Designing a nanobody against a Laceyella sterol carrier protein

A protein surface rich in charged and amide side chains poses a chemical problem: water already serves these groups well, and a binder must make up for the water it displaces. The site considered here, on a sterol carrier protein from Laceyella, is such a surface, spanning a helix, a strand and nearby loops. Every structure and every verdict on binding below comes from computation, not from measurement.

Target sequence: MELIRIFTSMAEKINQDPTGISHLNDVYQLEVTSGIYQVRFADGQAEWAEGNKWEPTCSLQIKDEDLLKLVTGKLGATTAVMMGKLKVKGSIEAALRLQKVLKHYAS

Starting nanobody sequence: EVQLVESGGGVVQPGGSLRLSCAASGFTIDDAAMYWYRQAAGIERELIASILISGSTNYVDSVKGRFTISRDNSENTMYLQMNSLRAEDTGLYYCAKPVLERIDKIYRYNPEGNVWGQGTLVTVSS

Co-folded model of the target and the binder:
Amino acid sequence: MELIRIFTSMAEKINQDPTGISHLNDVYQLEVTSGIYQVRFADGQAEWAEGNKWEPTCSLQIKDEDLLKLVTGKLGATTAVMMGKLKVKGSIEAALRLQKVLKHYAS
Amino acid sequence: EVQLVESGGGVVQPGGSLRLSCAASGFTIDDAAMYWYRQAAGIERELIASILISGSTNYVDSVKGRFTISRDNSENTMYLQMNSLRAEDTGLYYCAKPVLERIDKIYRYNPEGNVWGQGTLVTVSS
């Protein structure tokens, strides 16, 4: 339930201004306390899935509460990795692209 | 059932002002993001203004500084104050509430799935 509110908030921001994701073609797997989710950025759109619907470009391991802080800009991605709150597996380039997305929508 | 009803459109001279209203029912107006779109003849609907649950607002460049989006929870109504109107502002104005559709455990935003009002016509003519 709380993660769906996070997804909804991001969808609202992206609909308001899609330029932060307009050139992405990536799948980010979110391994959080409440389960496994994915976000797919393609064709200037974002989709969120419960479970493992797509082949991930990059996987992120993070607690639900820290994910909320990350997407609202209250926790920096670099800081989260350094503090051990965020673990990243897969494409480093995809992880860097996601960091730019988070900075673009952090407000 | 969630419904939106626009009003306040009309004919106005260039440089004039209008205030559009979007009356909401079936939900509390400040519990959702809300949008204004406009549609000129022969063109797809264009998102022109938004207000998020937080109260944060955004505008496209062509209306920035001239249009102000607001809401009044006591009237359960969103407004669009349109000042310094130009001929190119002529069109149908719609309010919309976004809906994140869920199909087979996939959530996505599709503007066609918004709750839409019927539109209110604004004509700016000299």
């Amino acid at each position: 339930m709380e993660l769906i509110r996070i997804f909804t908030s991001m969808a609202e921001k992206i609909n308001q201004d899609p330029t932060g994701i307009s050139h992405l073609n990536d799948v980010y797997q979110l391994e959080v306390t409440s389960g496994i989710y994915q976000v797919r950025f393609a064709d200037g759109q974002a989709e969120w899935a419960e479970g493992n619907k797509w082949e991930p470009t990059c996987s992120l391991q993070i607690k639900d509460e820290d994910l909320l802080k990350l997407v609202t800009g209250k926790l920096g991605a670099t800081t989260a990795v350094m503090m051990g709150k965020l673990k990243v597996k897969g494409s480093i380039e995809a992880a860097l692209r996601l960091q730019k997305v988070l900075k673009h929508y952090a407000s | 059932e969630v419904q939106l009803v626009e009003s306040g459109g009309g004919v106005v001279q260039p440089g004039g002002s209008l205030r559009l209203s979007c009356a909401a029912s079936g939900f509390t107006i400040d519990d959702a993001a809300m949008y204004w779109y406009r549609q000129a003849a022969g063109i797809e609907r264009e998102l022109i203004a938004s207000i998020l649950i937080s109260g944060s607002t955004n505008y496209v460049d062509s209306v920035k500084g001239r249009f102000t989006i607001s809401r009044d929870n006591s009237e359960n109504t969103m407004y669009l104050q349109m000042n310094s109107l130009r001929a190119e502002d002529t069109g149908l104005y719609y309010c919309a509430k976004p809906v994140l559709e869920r199909i087979d455990k996939i959530y996505r935003y599709n503007p066609e799935g918004n709750v839409w009002g019927q539109g209110t016509l604004v004509t700016v003519s000299s």

Residues are numbered sequentially along each chain, not by an antibody convention. CDR1, CDR2 and CDR3 are the nanobody's variable loops. Each trial makes one mutation in the running best, which at first is the starting design.

1. Is the N58Q version predicted to be a better binder than the running best? Prediction: no, it is a poorer one. Binder Asn58, in CDR2, rests against Gln16 of the target helix. Glutamine keeps the amide but carries it one carbon farther out, and the variant cannot be placed reliably on the target. The extra reach may spoil a close fit.

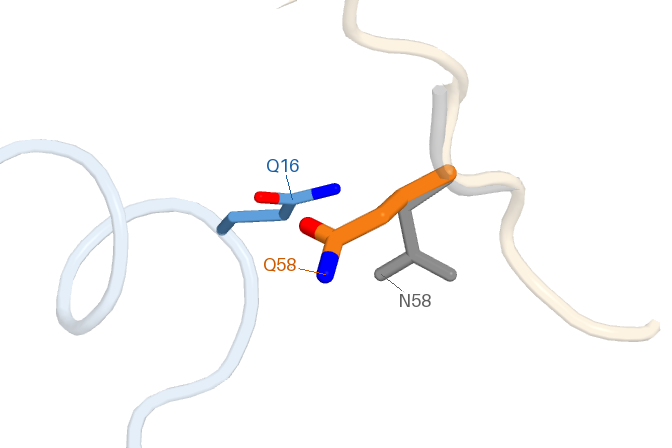
N58Q near target Gln16, with the variant laid onto the earlier pose, the old side chain in gray, the new one in orange and the target in blue. In every panel, a dashed line is a polar contact in that particular model; some don't hold up in repeat predictions, and the text doesn't count them.

2. Would Y109N be expected to make this a weaker binder? Prediction: yes, a weaker binder. In CDR3, binder Tyr109 lies against target Asn15, whereas the asparagine variant has no dependable binding arrangement. A small amide probably cannot replace the broad surface that an aromatic ring offers the helix.

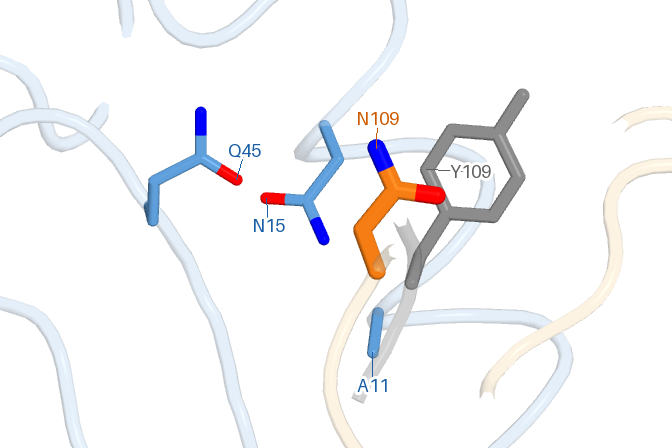
Y109N with target Ala11, Asn15 and Gln45.

3. Gain, loss or no change from Y107I? Prediction: a loss. Binder Tyr107, in CDR3, contacts target Ile4, Trp48 and Glu50, hydrogen bonds to Glu50, and pairs its backbone with that of Trp48. With isoleucine, the binder's placement becomes uncertain. Isoleucine is hydrophobic but has neither ring nor hydroxyl, which suggests that nonpolar bulk alone is not enough here.

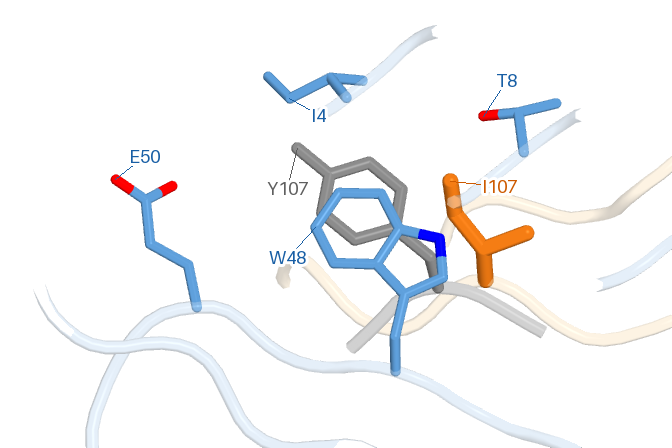
Y107I with target Ile4, Thr8, Trp48 and Glu50.

4. Does S50L strengthen the binder's modelled hold on the target? Prediction: no, binding gets weaker. Binder Ser50, in CDR2, touches target Gln16 and hydrogen bonds to it. Leucine's side chain cannot make that bond and needs more room. Either could matter, but the variant yields no trustworthy complex to inspect.

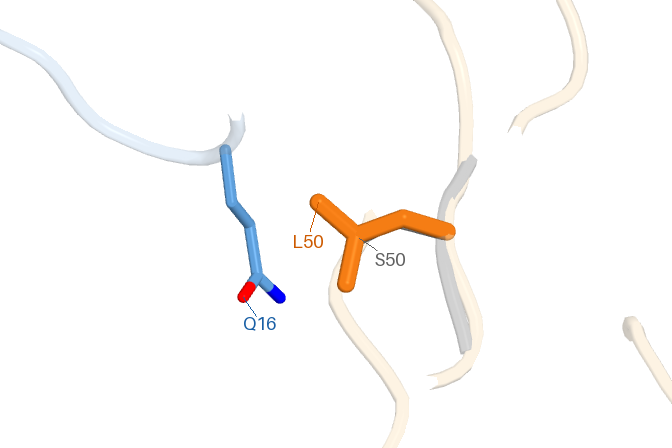
S50L near target Gln16, with the variant laid onto the earlier pose.

5. Does S50R give a better predicted binder than the running best? Prediction: no, a poorer one. Arginine can donate hydrogen bonds, so in principle it could take over binder Ser50's link to target Gln16, yet the binder finds no convincing position. Since leucine and arginine differ so much in polarity, their shared problem is plausibly size.

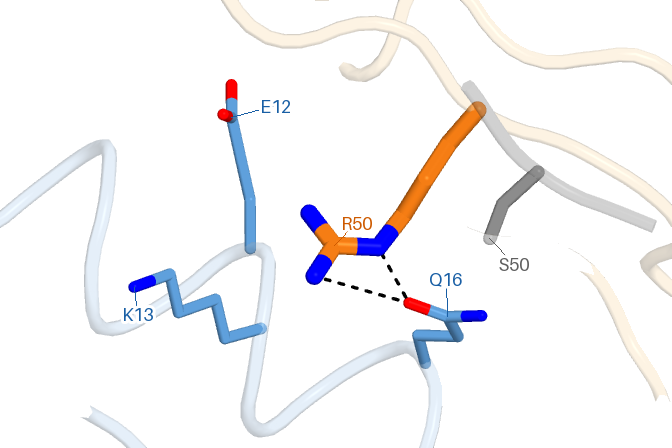
S50R with target Glu12, Lys13 and Gln16.

6. Might T57I weaken the predicted binding? Prediction: it is stronger, in fact. Binder residue 57, in CDR2, only grazes target Gln16, whether it is threonine or isoleucine. Elsewhere, binder Tyr109 gains contact with target Glu12, while binder Leu100 loses contact with target Thr8. A subtle resettling is possible, but the contacts do not clearly explain the improvement. T57I is carried forward.

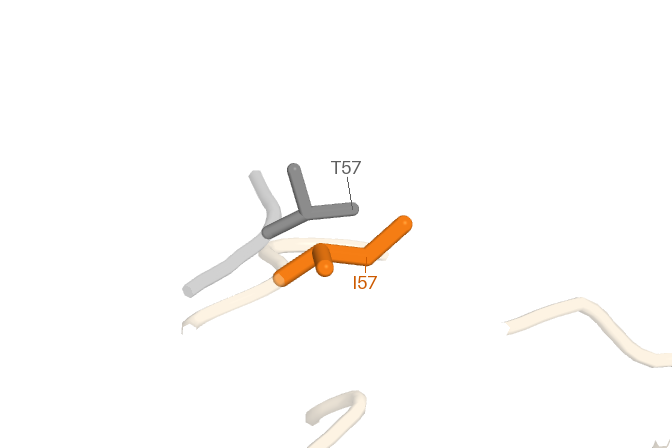
T57I, with no target residue near enough to be drawn.

7. Is I106Y a gain, a loss or neither? Prediction: a large loss. Binder Ile106, in CDR3, nestles against target Glu47, Lys53 and Trp54, where the strand and a loop lie together. The tyrosine variant has no well-defined position on the target. Its longer, flat side chain may not fit a space that suits compact, branched isoleucine.

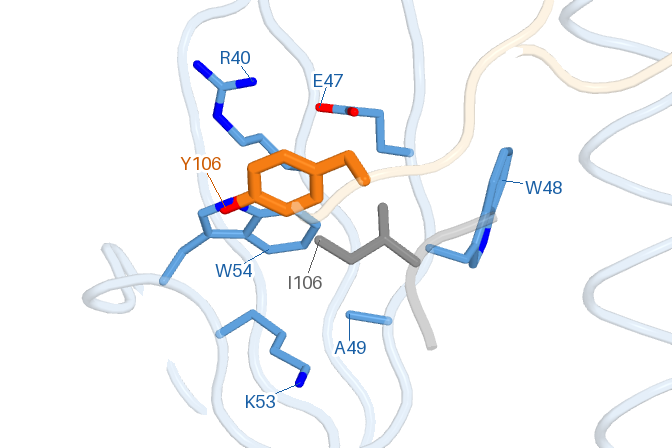
I106Y laid onto the earlier pose, among target residues including Glu47, Lys53 and Trp54.

8. Does I53R tighten the computed grip on the target? Prediction: yes, it strengthens binding. Binder Ile53, in CDR2, sets a nonpolar side chain against negatively charged target Glu12, and arginine turns that contact into a salt bridge. Binder Arg102 loses its own salt bridge to target Glu50, so the new charge pairing appears to outweigh that cost. I53R joins T57I in the running best.

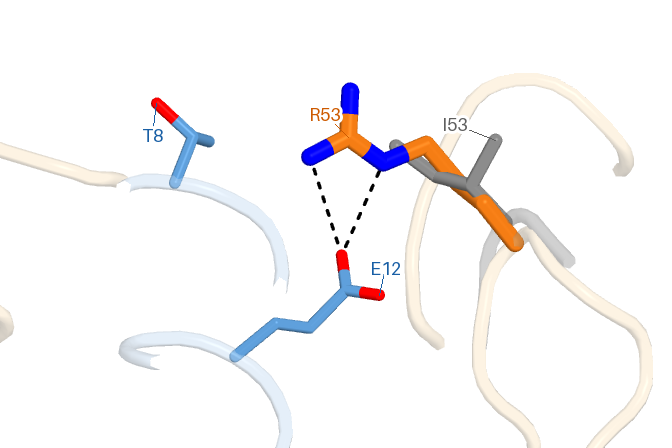
I53R with target Thr8 and Glu12.

9. With those mutations in place, is the S50L version expected to beat the running best? Prediction: no, it is a far poorer binder. Binder Ser50 still hydrogen bonds to target Gln16, and leucine again leaves the complex unresolved. The nearby CDR2 mutations do not seem to relax the preference for a small polar residue.

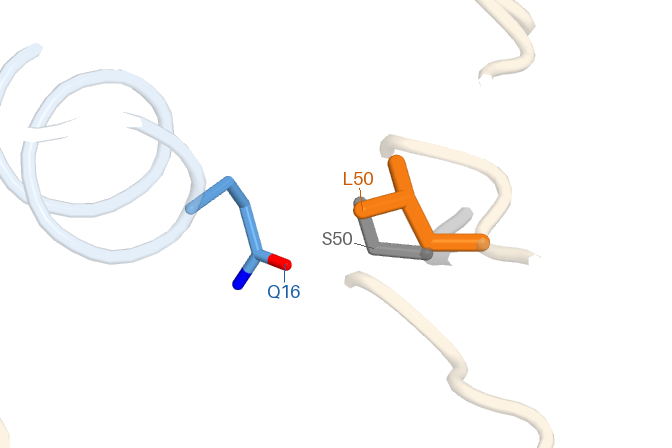
S50L beside target Gln16.

10. Would N114Y make the modelled binding weaker? Prediction: no, it makes it much stronger. Binder Asn114, in CDR3, has no consistent contact with the target, while tyrosine hydrogen bonds to target Asn15. The likely advantage is reach, since the rigid ring holds a hydroxyl well beyond the range of asparagine's amide. N114Y is kept, along with I53R and T57I.

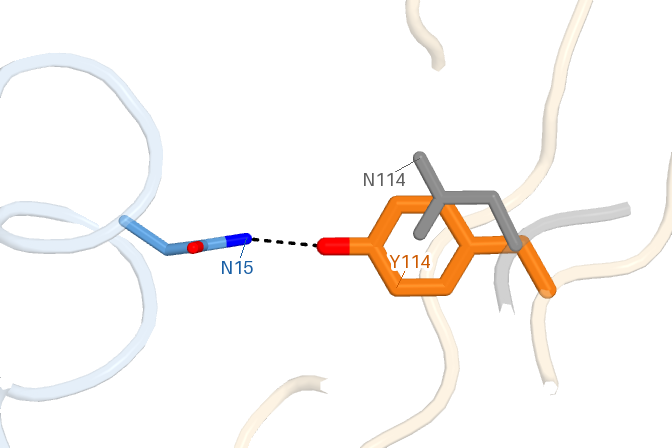
N114Y beside target Asn15.

11. Gain, loss or no change from K105G? Prediction: a loss. Binder Lys105, in CDR3, lies along target Glu50, and their backbones share a hydrogen bond. Glycine only brushes this region. Binder Asp104 also loses its salt bridge to target Lys53, and binder Tyr107 loses its packing and hydrogen bond with target Glu50. Glycine's flexibility may loosen the whole stretch, which would explain how removing a side chain costs a backbone bond.

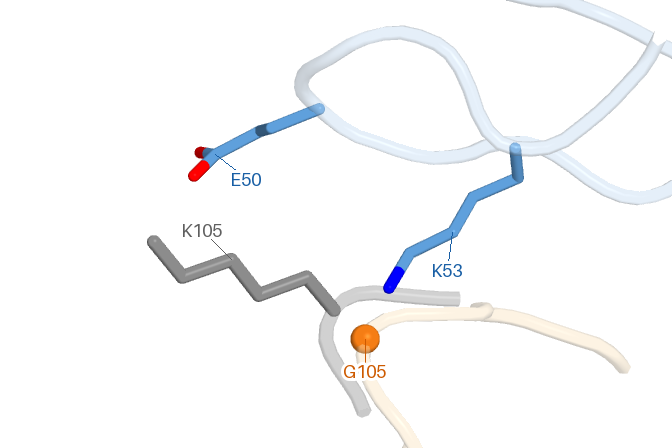
K105G with target Glu50 and Lys53.

12. Does L52H strengthen the predicted hold on the target? Prediction: no, binding gets much weaker. Binder Leu52, in CDR2, sits across target Glu12, Lys13 and Gln16. Histidine exchanges that packing for a hydrogen bond to Glu12. Long polar side chains have nonpolar stems, and covering them with leucine appears to be worth more than the new bond.

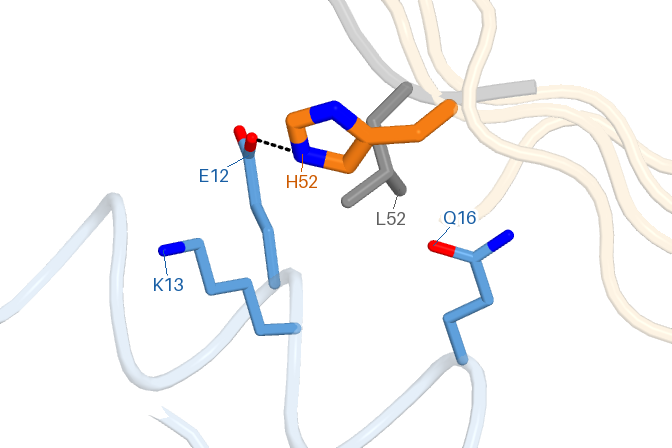
L52H with target Glu12, Lys13 and Gln16.

13. Is the R108E version computed to be a better binder than the running best? Prediction: no, it is far poorer. Binder Arg108, in CDR3, leans on target Glu47 and forms a salt bridge with it. Glutamate keeps no regular target contact, and the nanobody sits differently. Repulsion between like charges is a reasonable explanation, though losing the salt bridge might be enough.

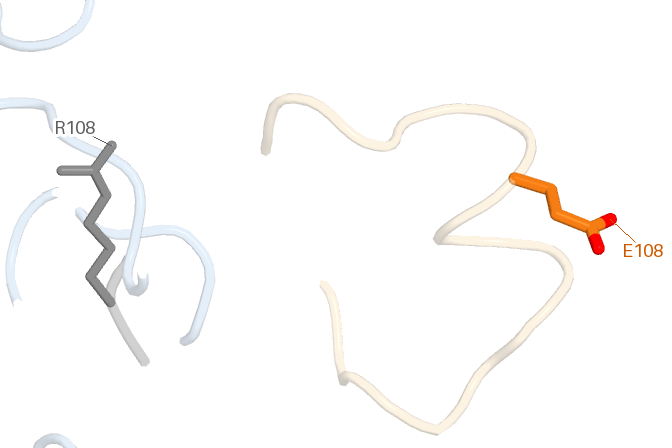
R108E, with the old binder laid onto the new pose and no target residue close enough to draw.

14. Might Y107S leave a weaker predicted binder? Prediction: yes, a much weaker one. Binder Tyr107 packs against target Trp48 and Glu50 and hydrogen bonds to both, to Trp48 through the backbone. Serine makes no lasting contact, and the binding pose changes. It retains a hydroxyl, but presumably that is of little use without the ring to position it and cover the strand.

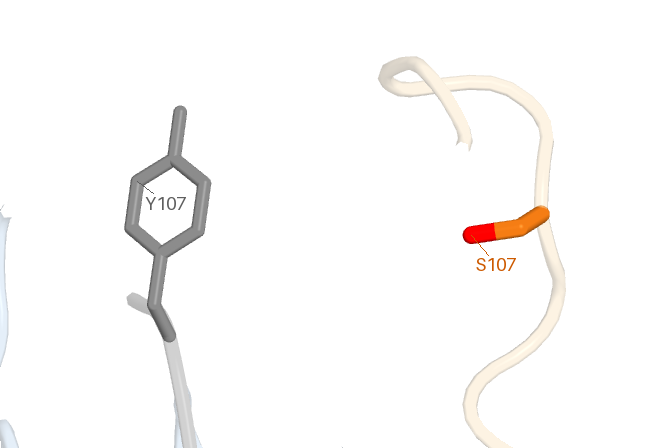
Y107S, with the old binder laid onto the new pose and no target residue within drawing range.

15. Does D104G bring a gain, a loss or no change? Prediction: a loss. Binder Asp104, in CDR3, holds target Lys53 through a salt bridge and a backbone hydrogen bond, and glycine keeps neither. Binder Ala33 and Tyr109 also lose contact with target Glu12. The missing charge, added flexibility or both may therefore be felt as far away as the helix.

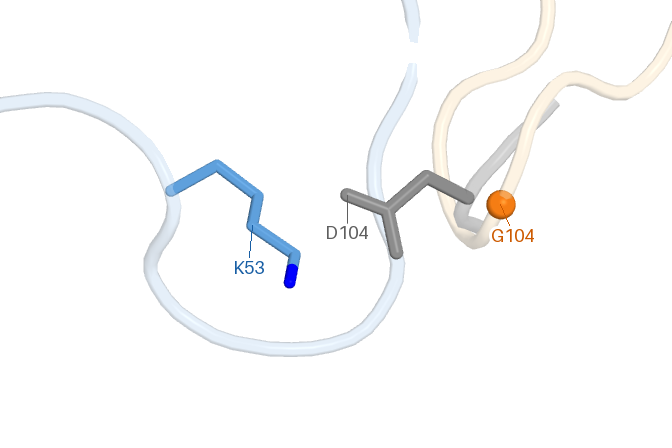
D104G beside target Lys53.

16. Is I106M expected to strengthen the binder's hold? Prediction: no, binding gets far weaker. Binder Ile106's packing against target Glu47, Lys53 and Trp54 disappears, and the nanobody adopts another pose in which methionine has no stable partner. Methionine is also hydrophobic, but it is unbranched and flexible. Together with the tyrosine result, this suggests that the position selects for shape.

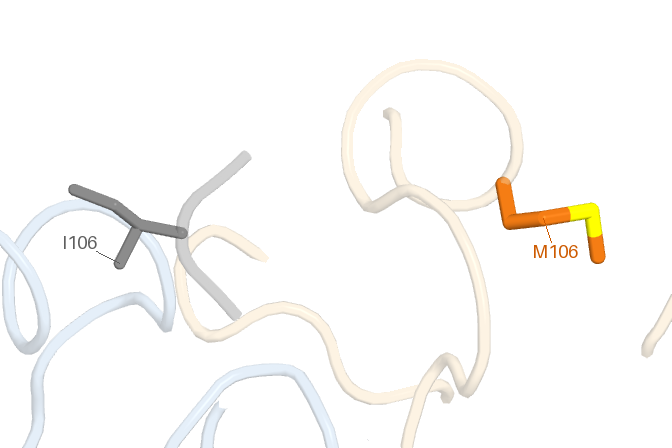
I106M, with the old binder laid onto the new pose and no target residue near enough to show.

17. Would the R108F version outdo the running best in modelled binding? Prediction: no, it is a far poorer binder. Phenylalanine offers a flat surface but cannot replace binder Arg108's salt bridge to target Glu47, and no credible complex emerges. Because neutral and negative replacements both fare badly, the positive charge itself probably matters.

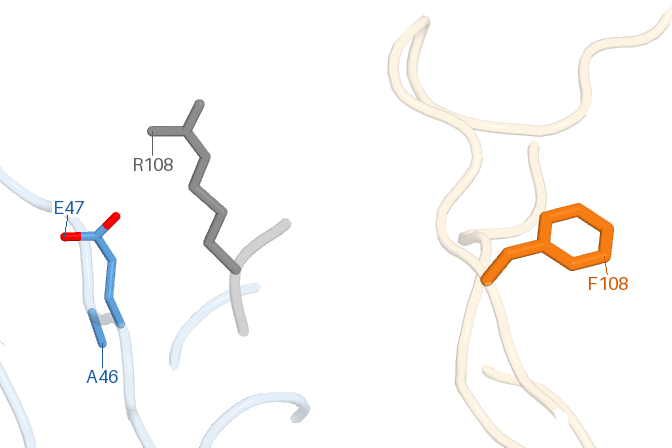
R108F near target Ala46 and Glu47, with the variant laid onto the earlier pose.

18. Gain, loss or no change from Y107M? Prediction: a large loss. Methionine lacks the ring that binder Tyr107 sets against target Trp48 and Glu50, as well as a hydroxyl to offer Glu50, and the binder's placement is left in doubt. The isoleucine, serine and methionine results all fit a need for tyrosine's combination of features, although none tests the ring without the hydroxyl.

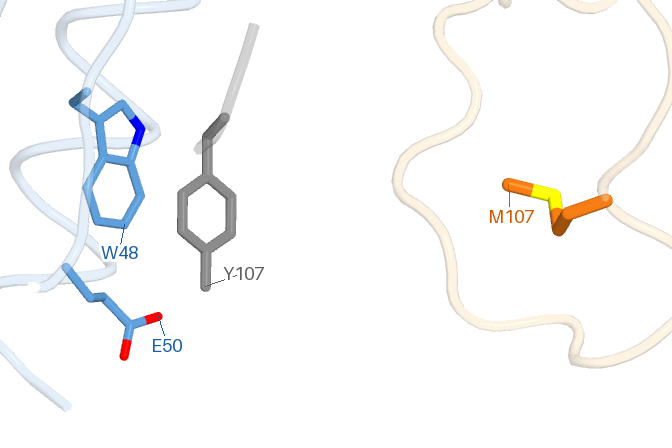
Y107M near target Trp48 and Glu50, with the variant laid onto the earlier pose.

19. Would R53Y be expected to weaken the binder? Prediction: yes, it is a weaker binder. The salt bridge from binder Arg53 to target Glu12 gives way to a glancing contact. Arginine ranks above both isoleucine and tyrosine here, which points to charge as its advantage.

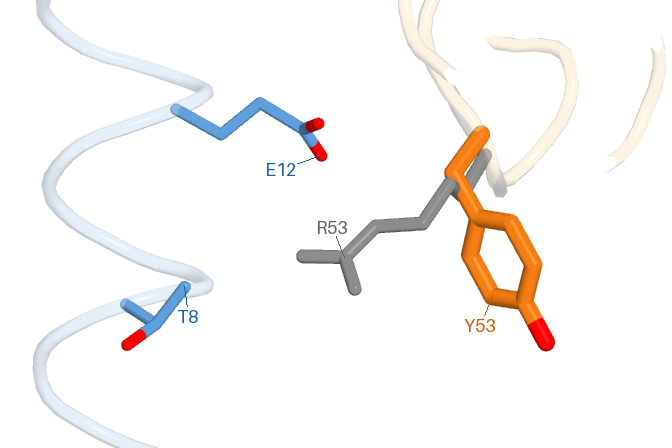
R53Y with target Thr8 and Glu12.

The best design overall carries I53R/T57I/N114Y. It is predicted to bind far better than the starting nanobody, and its interface is modelled with confidence.

Final nanobody sequence: EVQLVESGGGVVQPGGSLRLSCAASGFTIDDAAMYWYRQAAGIERELIASILRSGSINYVDSVKGRFTISRDNSENTMYLQMNSLRAEDTGLYYCAKPVLERIDKIYRYNPEGYVWGQGTLVTVSS

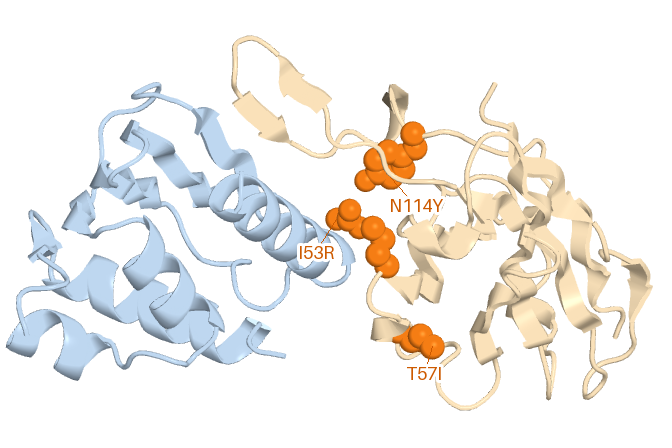
The whole final complex, with the target in pale blue, the binder in pale orange and the side chains that differ from the start as orange spheres.

Along the target helix, the predictions favor polar partners of suitable length, supported by close packing. Binder Arg53 supplies a positive charge for target Glu12, binder Tyr114 reaches target Asn15, and the small binder Ser50 hydrogen bonds to target Gln16. The favored packing residues on the binder are an aliphatic Leu52, a short Asn58 and an aromatic Tyr109. Isoleucine is preferred to threonine at binder position 57, for reasons that remain unclear. Binder Ala33, Tyr35 and Ser56 also meet the helix, but no trial tests them.

Along the target strand and the adjoining loop, the predictions favor keeping binder residues 104 to 108 intact. Binder Lys105 and Tyr107 pair their backbones with target Glu50 and Trp48, with the tyrosine adding its ring and hydroxyl, while the branched binder Ile106 fits against target Glu47, Lys53 and Trp54. Complementary charges flank this stretch: binder Asp104 meets target Lys53, and binder Arg108 meets target Glu47.

The predictions argue against glycine at binder positions 104 and 105, bulky residues at 50, and removing or reversing the charges at 53, 104 and 108. They also caution against trading Leu52's packing for a hydrogen bond, or assuming that a similar residue, such as glutamine at 58 or methionine at 106, will fit as well. On this polar surface, they favor matching the shape of each spot as closely as its charge.